Biochemist: The target is a bacterial type 1 glutamine amidotransferase.

Its sequence is MSASPGRSVALLVEDWFEDLEFWYPYYRLQEAGYQTVVVGPEVRSYRGKHGLAAKATLAADRTSAASFAGLFIPGGYAPDRMRRSPALVALVREVHALNRPIAAICHGGWMLISAGLVRGRRLTSFFSIRVDLENAGARWVDEPVVVDGNLVTAQKPDDLPQLCPMFIELLNRENDRS

The starting minibinder is SEILERYLAMLRNARNGQQADAVQKEFITLDDNLPEEEKVTAEEAQEFFKTRDEIQDILEPQDKARRRQ

Predicted structure:
């Protein structure tokens, strides 16, 4: 009997997250039957750009990538702070190495760059970081949502209703194989 | 505050998304280095990020136009 990730999805957090890009997928994934596990550099409360708080219940250095069926990276300014944590970057890299679904929206692409996941990949992001992704070797696409293997990316909060069903579809395929 | 007004002016002068993101980084870095009693309030942060969102409607089309060569 092989180990299975179950139905836990890592949802990353840091200060100045985009409130909608954190809280929409938090509840949308639960609606789809997944347990969202909020992971930050520390177990504490983090503040959003627009006044909502989010509490991390697990610190990045206390995680195992094998425990997660997938990983979601919200945007805002938070990804620039997330990528200062070697443990968070390592978690993203390790979830990818297991070929498990990763979603990133808005500035979440900065985490993909730091984890070394973008070279040769088709993806999108908030428009302002396109040049960063292209300089890192990505094939940036001007579409609301882009799927490339285990990676699904989107541009801004209006794209969440399209992004999340596609991410959930990838999660469901992986969960069906286990 | 005078600091908030300065950074709002810098946002409005940004000519592309990369410059706007650089202003955002400077604003947050300044706040990270402030004493607790001088940190940006939630209301000030919301005003800054609302302005960042508003200039997107100007900057995104301009960035796409430059890249159509």
């Amino acid at each position: 009997m092989s180990a299975s990730p179950g139905r836990s999805v890592a949802l990353l957090v840091e200060d100045w997250f985009e409130d909608l890009e954190f809280w929409y997928p938090y509840y949308r994934l639960q609606e789809a039957g997944y347990q969202t596990v909020v992971v930050g550099p520390e177990v504490r409360s983090y503040r959003g750009k627009h006044g909502l708080a989010a509490k991390a219940t697990l610190a990045a250095d206390r995680t195992s990538a094998a425990s997660f069926a997938g990983l979601f990276i919200p945007g805002g300014y938070a990804p620039d702070r997330m990528r200062r944590s070697p443990a968070l970057v390592a978690l993203v890299r390790e979830v990818h190495a297991l070929n498990r679904p990763i979603a990133a929206i808005c500035h979440g692409g900065w985490m993909l760059i730091s984890a070394g996941l973008v070279r040769g990949r088709r993806l999108t992001s908030f428009f302002s970081i396109r040049v960063d992704l292209e300089n890192a070797g990505a094939r940036w696409v001007d579409e609301p949502v882009v799927v490339d293997g285990n990676l699904v990316t989107a541009q801004k909060p209006d794209d969440l209703p399209q992004l999340c069903p596609m991410f959930i579809e990838l999660l469901n395929r992986e969960n069906d194989r286990s | 505050s005078e600091i908030l007004e300065r950074y709002l002016a810098m946002l409005r002068n940004a000519r592309n998304g990369q410059q706007a993101d650089a202003v955002q980084k400077e604003f947050i870095t300044l706040d990270d280095n402030l004493p607790e009693e001088e940190k940006v309030t939630a209301e000030e942060a919301q005003e800054f990020f609302k302005t960042r969102d508003e200039i997107q409607d100007i900057l995104e089309p301009q960035d796409k136009a430059r890249r159509r060569q």

Structural biologist: All the structures and binding outcomes we discuss are computed, not measured.

Biochemist: What does the first trial, Gln46Asn + Phe49Gln, do to the interaction?

Structural biologist: In the binder's third helix, Gln46 rests against target His50 and hydrogen-bonds to its backbone, while Phe49 lies against target Trp16 and Lys49. The pair greatly loosens the predicted interaction, leaving no reliable pose. Shorter reach or lost aromatic surface could be responsible. The starting design remains the current lead.

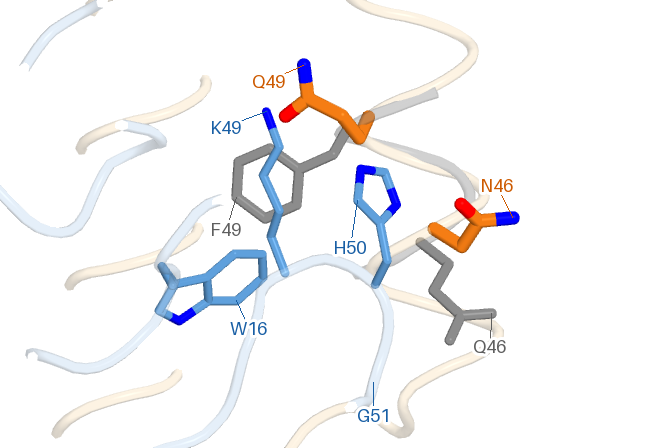
Gln46Asn + Phe49Gln near target Trp16, Lys49 and His50, with old side chains gray, new ones orange and target residues blue. Only one of the repeated predictions is pictured each time, with dashes for its possible hydrogen bonds; the description keeps to bonds found in a majority of the models.

Biochemist: Following Gln18Thr, how does the binder compare with the current lead?

Structural biologist: Gln18, in the second helix, contacts target Val131. The variant is predicted to bind worse and is dropped. Its placement is uncertain, but short, branched threonine may reach the valine less well.

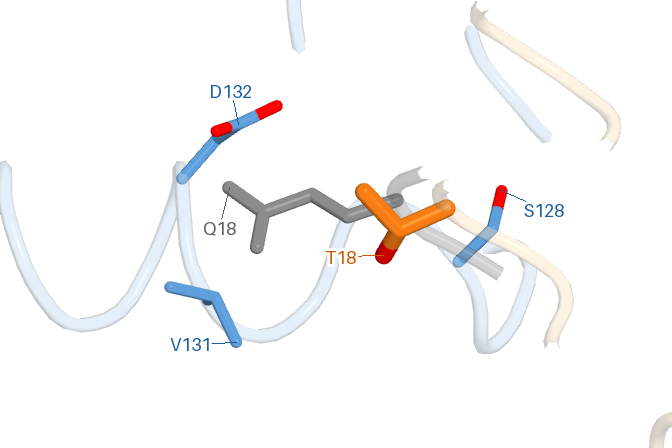
Gln18Thr beside target Ser128, Val131 and Asp132.

Biochemist: Which should bind more tightly, Asp32Gly + Val40Leu + Phe49Ile or the current lead?

Structural biologist: Second-helix Asp32 forms salt bridges with target Arg81 and Arg84, loop residue Val40 grazes target Arg47, and Phe49 meets target Trp16 and Lys49. The lead wins by a wide predicted margin and stays. The variant has no dependable pose. Glycine removes a charge and may destabilize the helix, while isoleucine lacks a flat ring, but their effects cannot be separated.

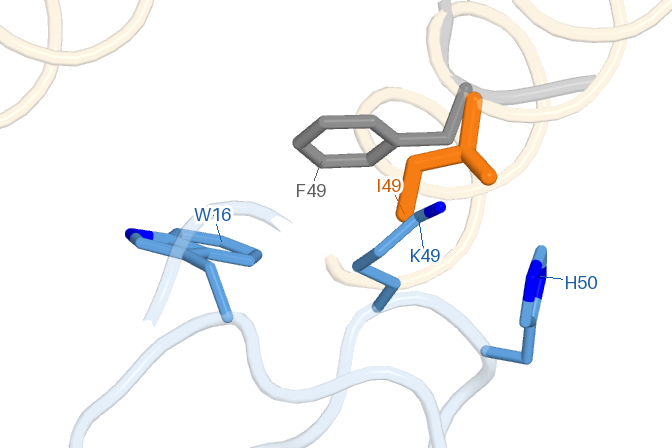
Phe49Ile overlaid on the earlier pose, near target Trp16, Lys49 and His50.

Biochemist: Does Asp21Glu + Phe49Leu help or damage binding?

Structural biologist: Asp21, in the second helix, hydrogen-bonds to target His107 and Ser128, and Phe49 sits against target Trp16 and Lys49. Predicted binding suffers badly, so neither change is kept. No clear pose emerges. Glutamate's extra carbon could misalign the hydrogen bonds, or leucine could be a poor substitute for the ring.

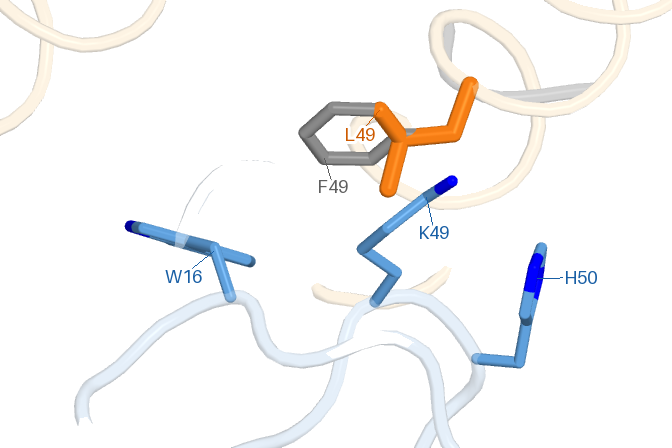
Phe49Leu overlaid on the earlier pose, beside target Trp16, Lys49 and His50.

Biochemist: Does Gln19Glu + Lys25Asp + Ala45Met build on the current lead or undermine it?

Structural biologist: In the second helix, Gln19 has no lasting contact and Lys25 leans on target Tyr77. Third-helix Ala45 touches target Trp16. Predicted binding improves greatly, and all three changes carry forward.

Glu19 still has no steady partner. Asp25 touches and hydrogen-bonds to target Tyr77 and forms a salt bridge with target Arg84, despite lying near the target's negative Asp80. Met45 meets Trp16, plausibly covering more of its ring. Elsewhere, binder Asp21 gains packing against target His107, and binder Asp32 loses its bridge to Arg84. No single change can be credited.

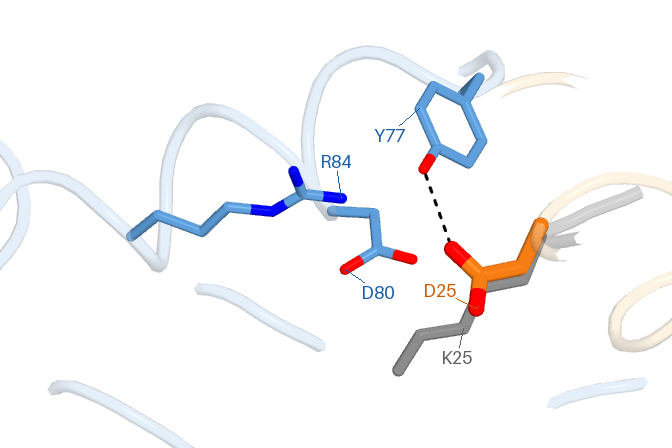
Lys25Asp among target Tyr77, Asp80 and Arg84.

Biochemist: What does Asp32Glu + Gln46Asn do to the interaction?

Structural biologist: Asp32 now pairs with target Arg81, and Gln46 only brushes target Lys49 and Gly51. The modelled interaction becomes much looser, so the lead stands. There is no trustworthy pose, but both changes preserve the functional group, suggesting that length matters at one position or both.

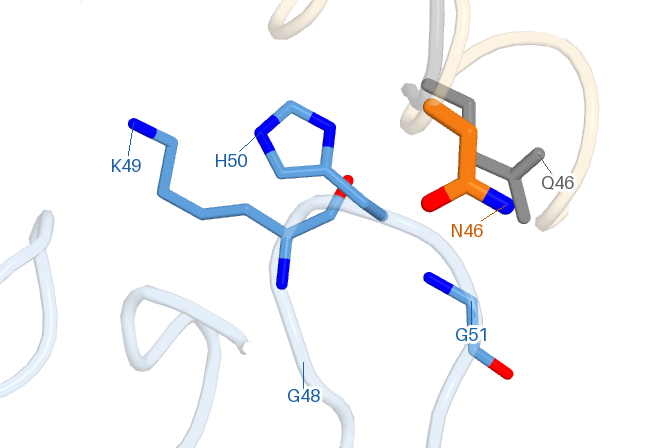
Gln46Asn near target Gly48, Lys49, His50 and Gly51.

Biochemist: After Gln24Glu + Glu60Ala, how does the binder compare?

Structural biologist: Second-helix Gln24 contacts target Tyr77. Third-helix Glu60 lies against target Phe127 and forms a salt bridge with target Lys156. The variant is expected to bind far worse and is discarded. It cannot be placed reliably. Alanine cannot make that bridge, and a new charge beside the tyrosine might also be costly.

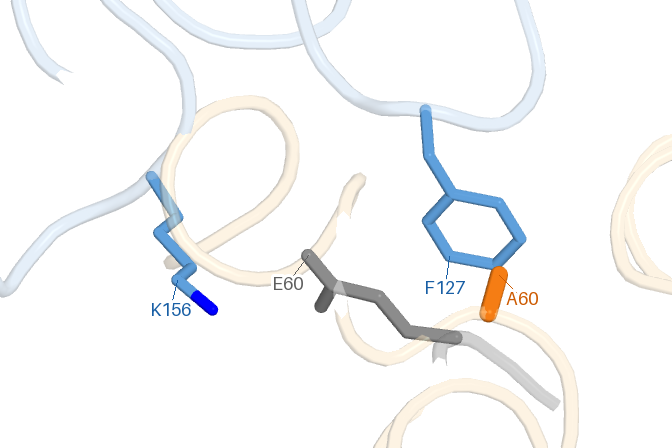
Glu60Ala overlaid on the earlier pose, with target Phe127 and Lys156.

Biochemist: Between Asp32Gln + Leu59Glu and the current lead, which should bind more tightly?

Structural biologist: Asp32 bridges to target Arg81, and third-helix Leu59 rests on target Phe127. The prediction strongly favors keeping the lead. The variant's pose is unresolved. Possibly it suffers from removing an acid beside an arginine, from putting one against a hydrophobic ring, or both.

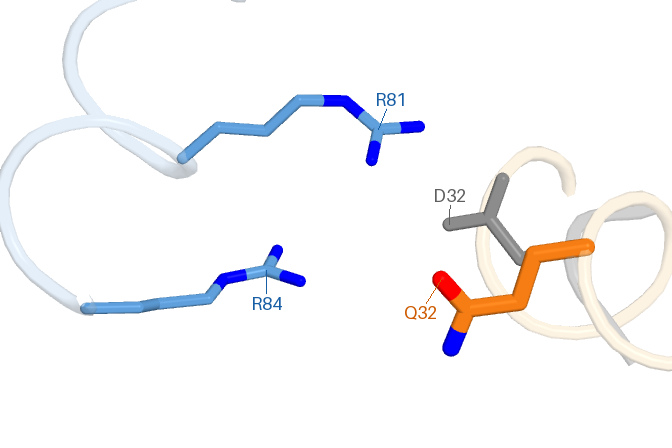
Asp32Gln overlaid on the earlier pose, near target Arg81 and Arg84.

Biochemist: Does Arg68Lys help or damage binding?

Structural biologist: Arg68, at the end of the third helix, has no persistent target contact. Predicted binding is stable, and the lead is retained. Lysine finds no partner either, which probably explains the tolerance.

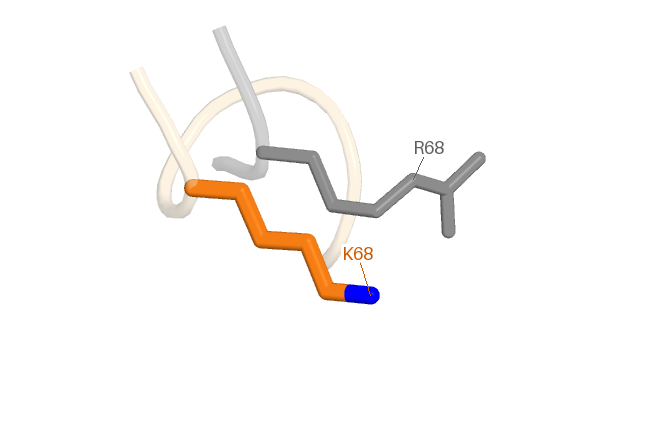
Arg68Lys, with no target residue close enough to draw.

Biochemist: Does Phe49Lys + Glu60Arg build on the current lead or undermine it?

Structural biologist: Phe49 contacts target Trp16 and Lys49, and Glu60 contacts target Phe127 and Lys156. The pair severely undermines predicted binding and is rejected. The binder adopts a different pose, in which neither new residue steadily touches the target. Each change puts a positive charge where a target lysine was adjacent, so repulsion is plausible.

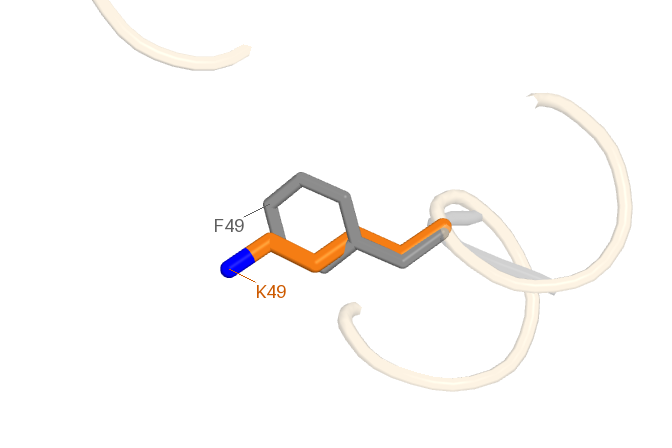
Phe49Lys with the old binder overlaid on the new pose, and no target residue close enough to draw.

Biochemist: What does Gln18Leu + Met45Ile + Arg67Tyr do to the interaction?

Structural biologist: Gln18 skims target Ser128, Val131 and Asp132, and Met45 touches target Trp16. Third-helix Arg67 lies against target Arg130 despite their shared charge. The computed interaction loosens sharply, so the lead stays. Without a credible pose, I cannot distinguish lost polarity at 18, branching at 45 and lost charge at 67 as causes.

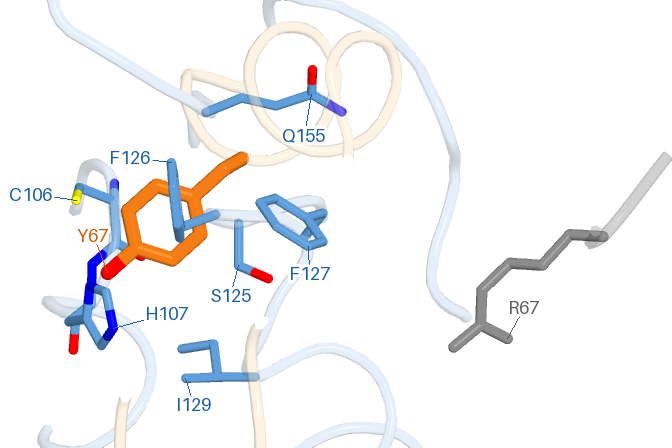
Arg67Tyr overlaid on the earlier pose, with target residues including His107, Phe126 and Phe127.

Biochemist: Following Gln24Tyr, how does binding compare?

Structural biologist: Gln24 sits against target Tyr77. Predicted binding is far worse, and glutamine is retained. No convincing pose remains. Since this change comes alone, it suggests that the site accommodates a bulky ring poorly, even with an aromatic neighbor.

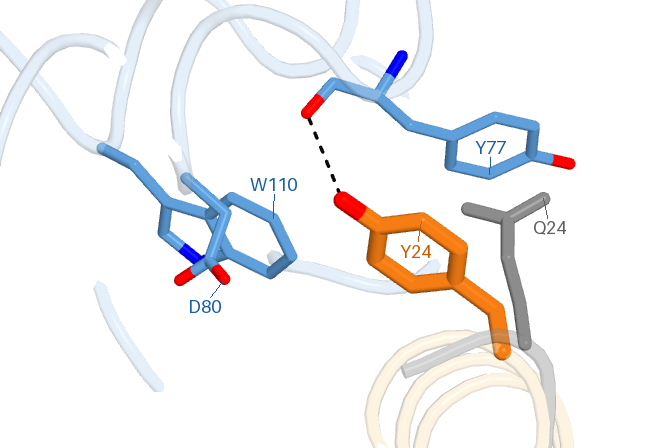
Gln24Tyr near target Tyr77, Asp80 and Trp110.

Biochemist: Which should bind more tightly, Asp32Ile + Glu60Thr or the current lead?

Structural biologist: Asp32 pairs with target Arg81, while Glu60 pairs with target Lys156 and touches target Phe127. The lead is predicted to bind much more tightly and stays. The variant has no settled placement, perhaps because neither neutral replacement can form a salt bridge.

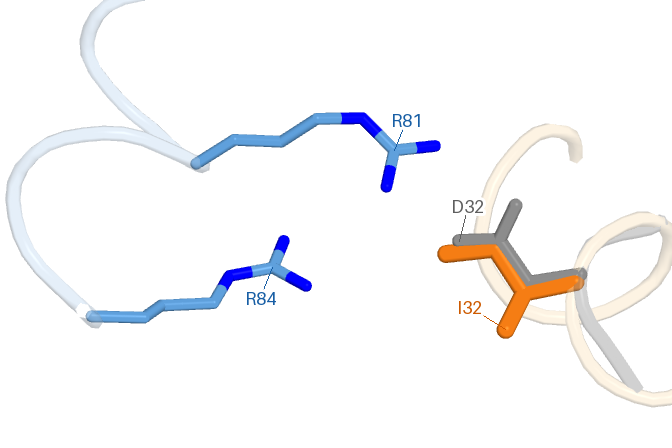
Asp32Ile overlaid on the earlier pose, beside target Arg81 and Arg84.

Biochemist: Does Asp32Phe + Phe49Tyr help or damage binding?

Structural biologist: Asp32 engages target Arg81, and Phe49 meets target Trp16 and Lys49. Modelled binding suffers heavily, and both changes are dropped. The pose is uncertain. Tyrosine keeps the ring, so its hydroxyl may be unwelcome, but replacing the acid at 32 could account for the whole loss.

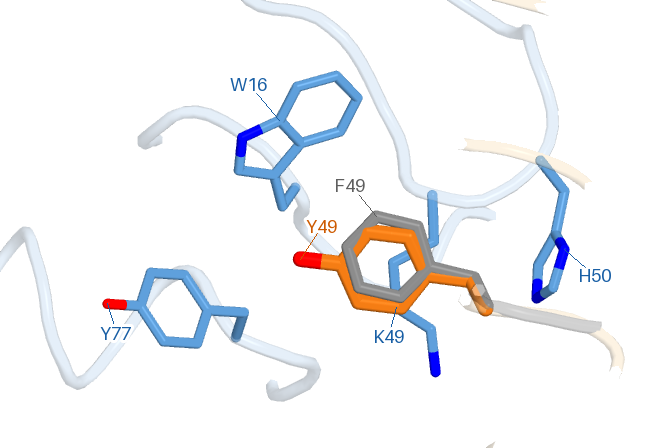
Phe49Tyr overlaid on the earlier pose, among target Trp16, Lys49, His50 and Tyr77.

Biochemist: Does Asp31Asn build on the current lead or undermine it?

Structural biologist: Second-helix Asp31 bridges to target Arg47 in the starting design but has no steady partner in the lead. The change brings a large predicted gain and carries forward.

Asn31 makes no lasting contact either. Elsewhere, binder Gln56 gains contact with target Phe127, and binder Arg52 hydrogen-bonds to target His107 while approaching the target's positive Lys49. Removing a charge may subtly reseat the helices, but local contacts do not explain the gain.

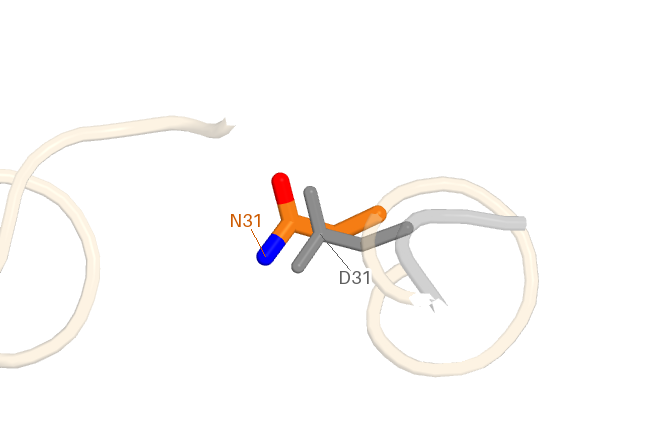
Asp31Asn, with no target residue near enough to show.

Biochemist: What does Arg52Tyr + Ile55Arg do to the interaction?

Structural biologist: Both lie in the third helix. Arg52 has that hydrogen bond to target His107, close to target Lys49, while Ile55 has no regular contact. The predicted interaction tightens, making this the current lead.

Tyr52 only grazes target Lys49, His107 and Phe126, and Arg55 has no steady partner. Relieving repulsion with the lysine may outweigh the lost hydrogen bond, though neither change is isolated.

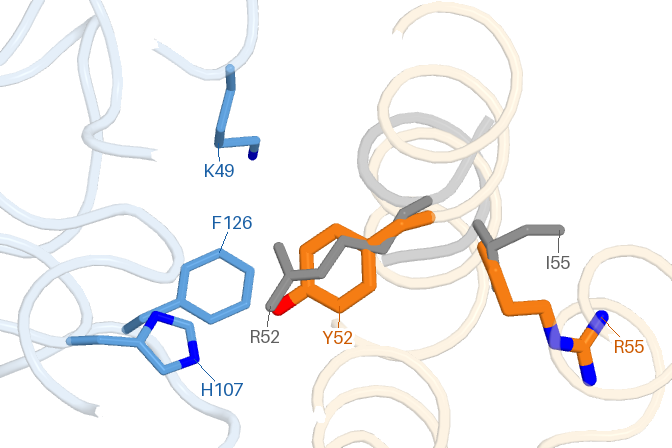
Arg52Tyr + Ile55Arg with target Lys49, His107 and Phe126.

Biochemist: After Asp25Lys + Met45Leu, how does the binder compare?

Structural biologist: Asp25 engages target Tyr77 and Arg84 near target Asp80, and Met45 rests on target Trp16. Predicted binding is comparable, so the lead is unchanged.

Lys25 touches Tyr77 and forms a salt bridge with Asp80, but sits near the target's positive Arg83 and Arg84. Leu45 still contacts Trp16. This mixed patch apparently offers either charge both attraction and repulsion, which cautions against crediting Asp25 for the earlier gain.

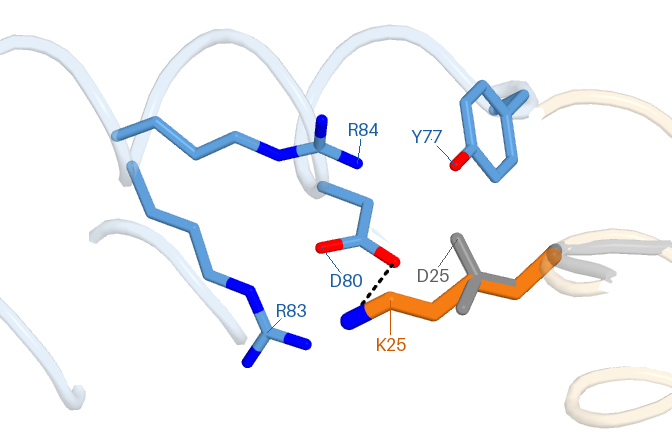
Asp25Lys among target Tyr77, Asp80, Arg83 and Arg84.

Biochemist: Which should bind more tightly, Tyr52Ser or the current lead?

Structural biologist: Tyr52 lightly brushes target Lys49, His107 and Phe126. The two look equivalent in the predictions, so tyrosine stays. Ser52 makes no sustained contact, suggesting that the ring adds little and that losing arginine may matter more than gaining tyrosine.

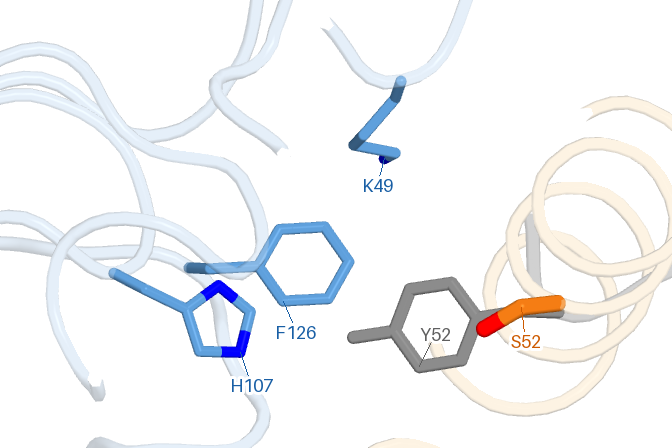
Tyr52Ser near target Lys49, His107 and Phe126.

Biochemist: Which design is best overall?

Structural biologist: The one carrying Gln19Glu + Lys25Asp + Asp31Asn + Ala45Met + Arg52Tyr + Ile55Arg. It is predicted to bind far better than the start, with a confidently modelled interface.

Its sequence is SEILERYLAMLRNARNGQEADAVQDEFITLNDNLPEEEKVTAEEMQEFFKTYDERQDILEPQDKARRRQ

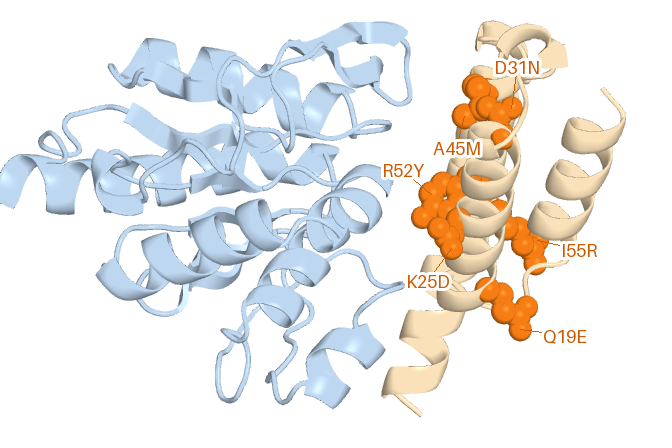
The whole final complex, with the target pale blue, the binder pale orange and side chains that differ from the start as orange spheres.

Biochemist: So what does this target want from a binder?

Structural biologist: The predictions favor two helices covering the target's aromatic residues, with polar contacts around them. Binder Ile28, Phe49 and methionine or leucine at 45 cover target Trp16. Binder Gln24, Asp25 and Ile28 meet target Tyr77, while binder Gln56, Leu59, Glu60 and Asp63 surround target Phe127. Binder Gln18 reaches target Val131, and binder Asp21 hydrogen-bonds to target His107 and Ser128.

The favored design also pairs its acids Asp32, Asp53 and Glu60 with target Arg81, Lys49 and Lys156, respectively, and its Lys64 and Arg67 with target Asp142. Asparagine is preferred to aspartate at binder position 31, and a neutral residue seems suitable at 52. Position 25 appears to accept either charge.

The predictions argue against threonine at 18 and especially tyrosine at 24. They also disfavor every variant replacing binder Asp32, Phe49 or Glu60, although those changes always come with others. The safest reading is to keep the acids at 32 and 60 and the phenyl ring at 49.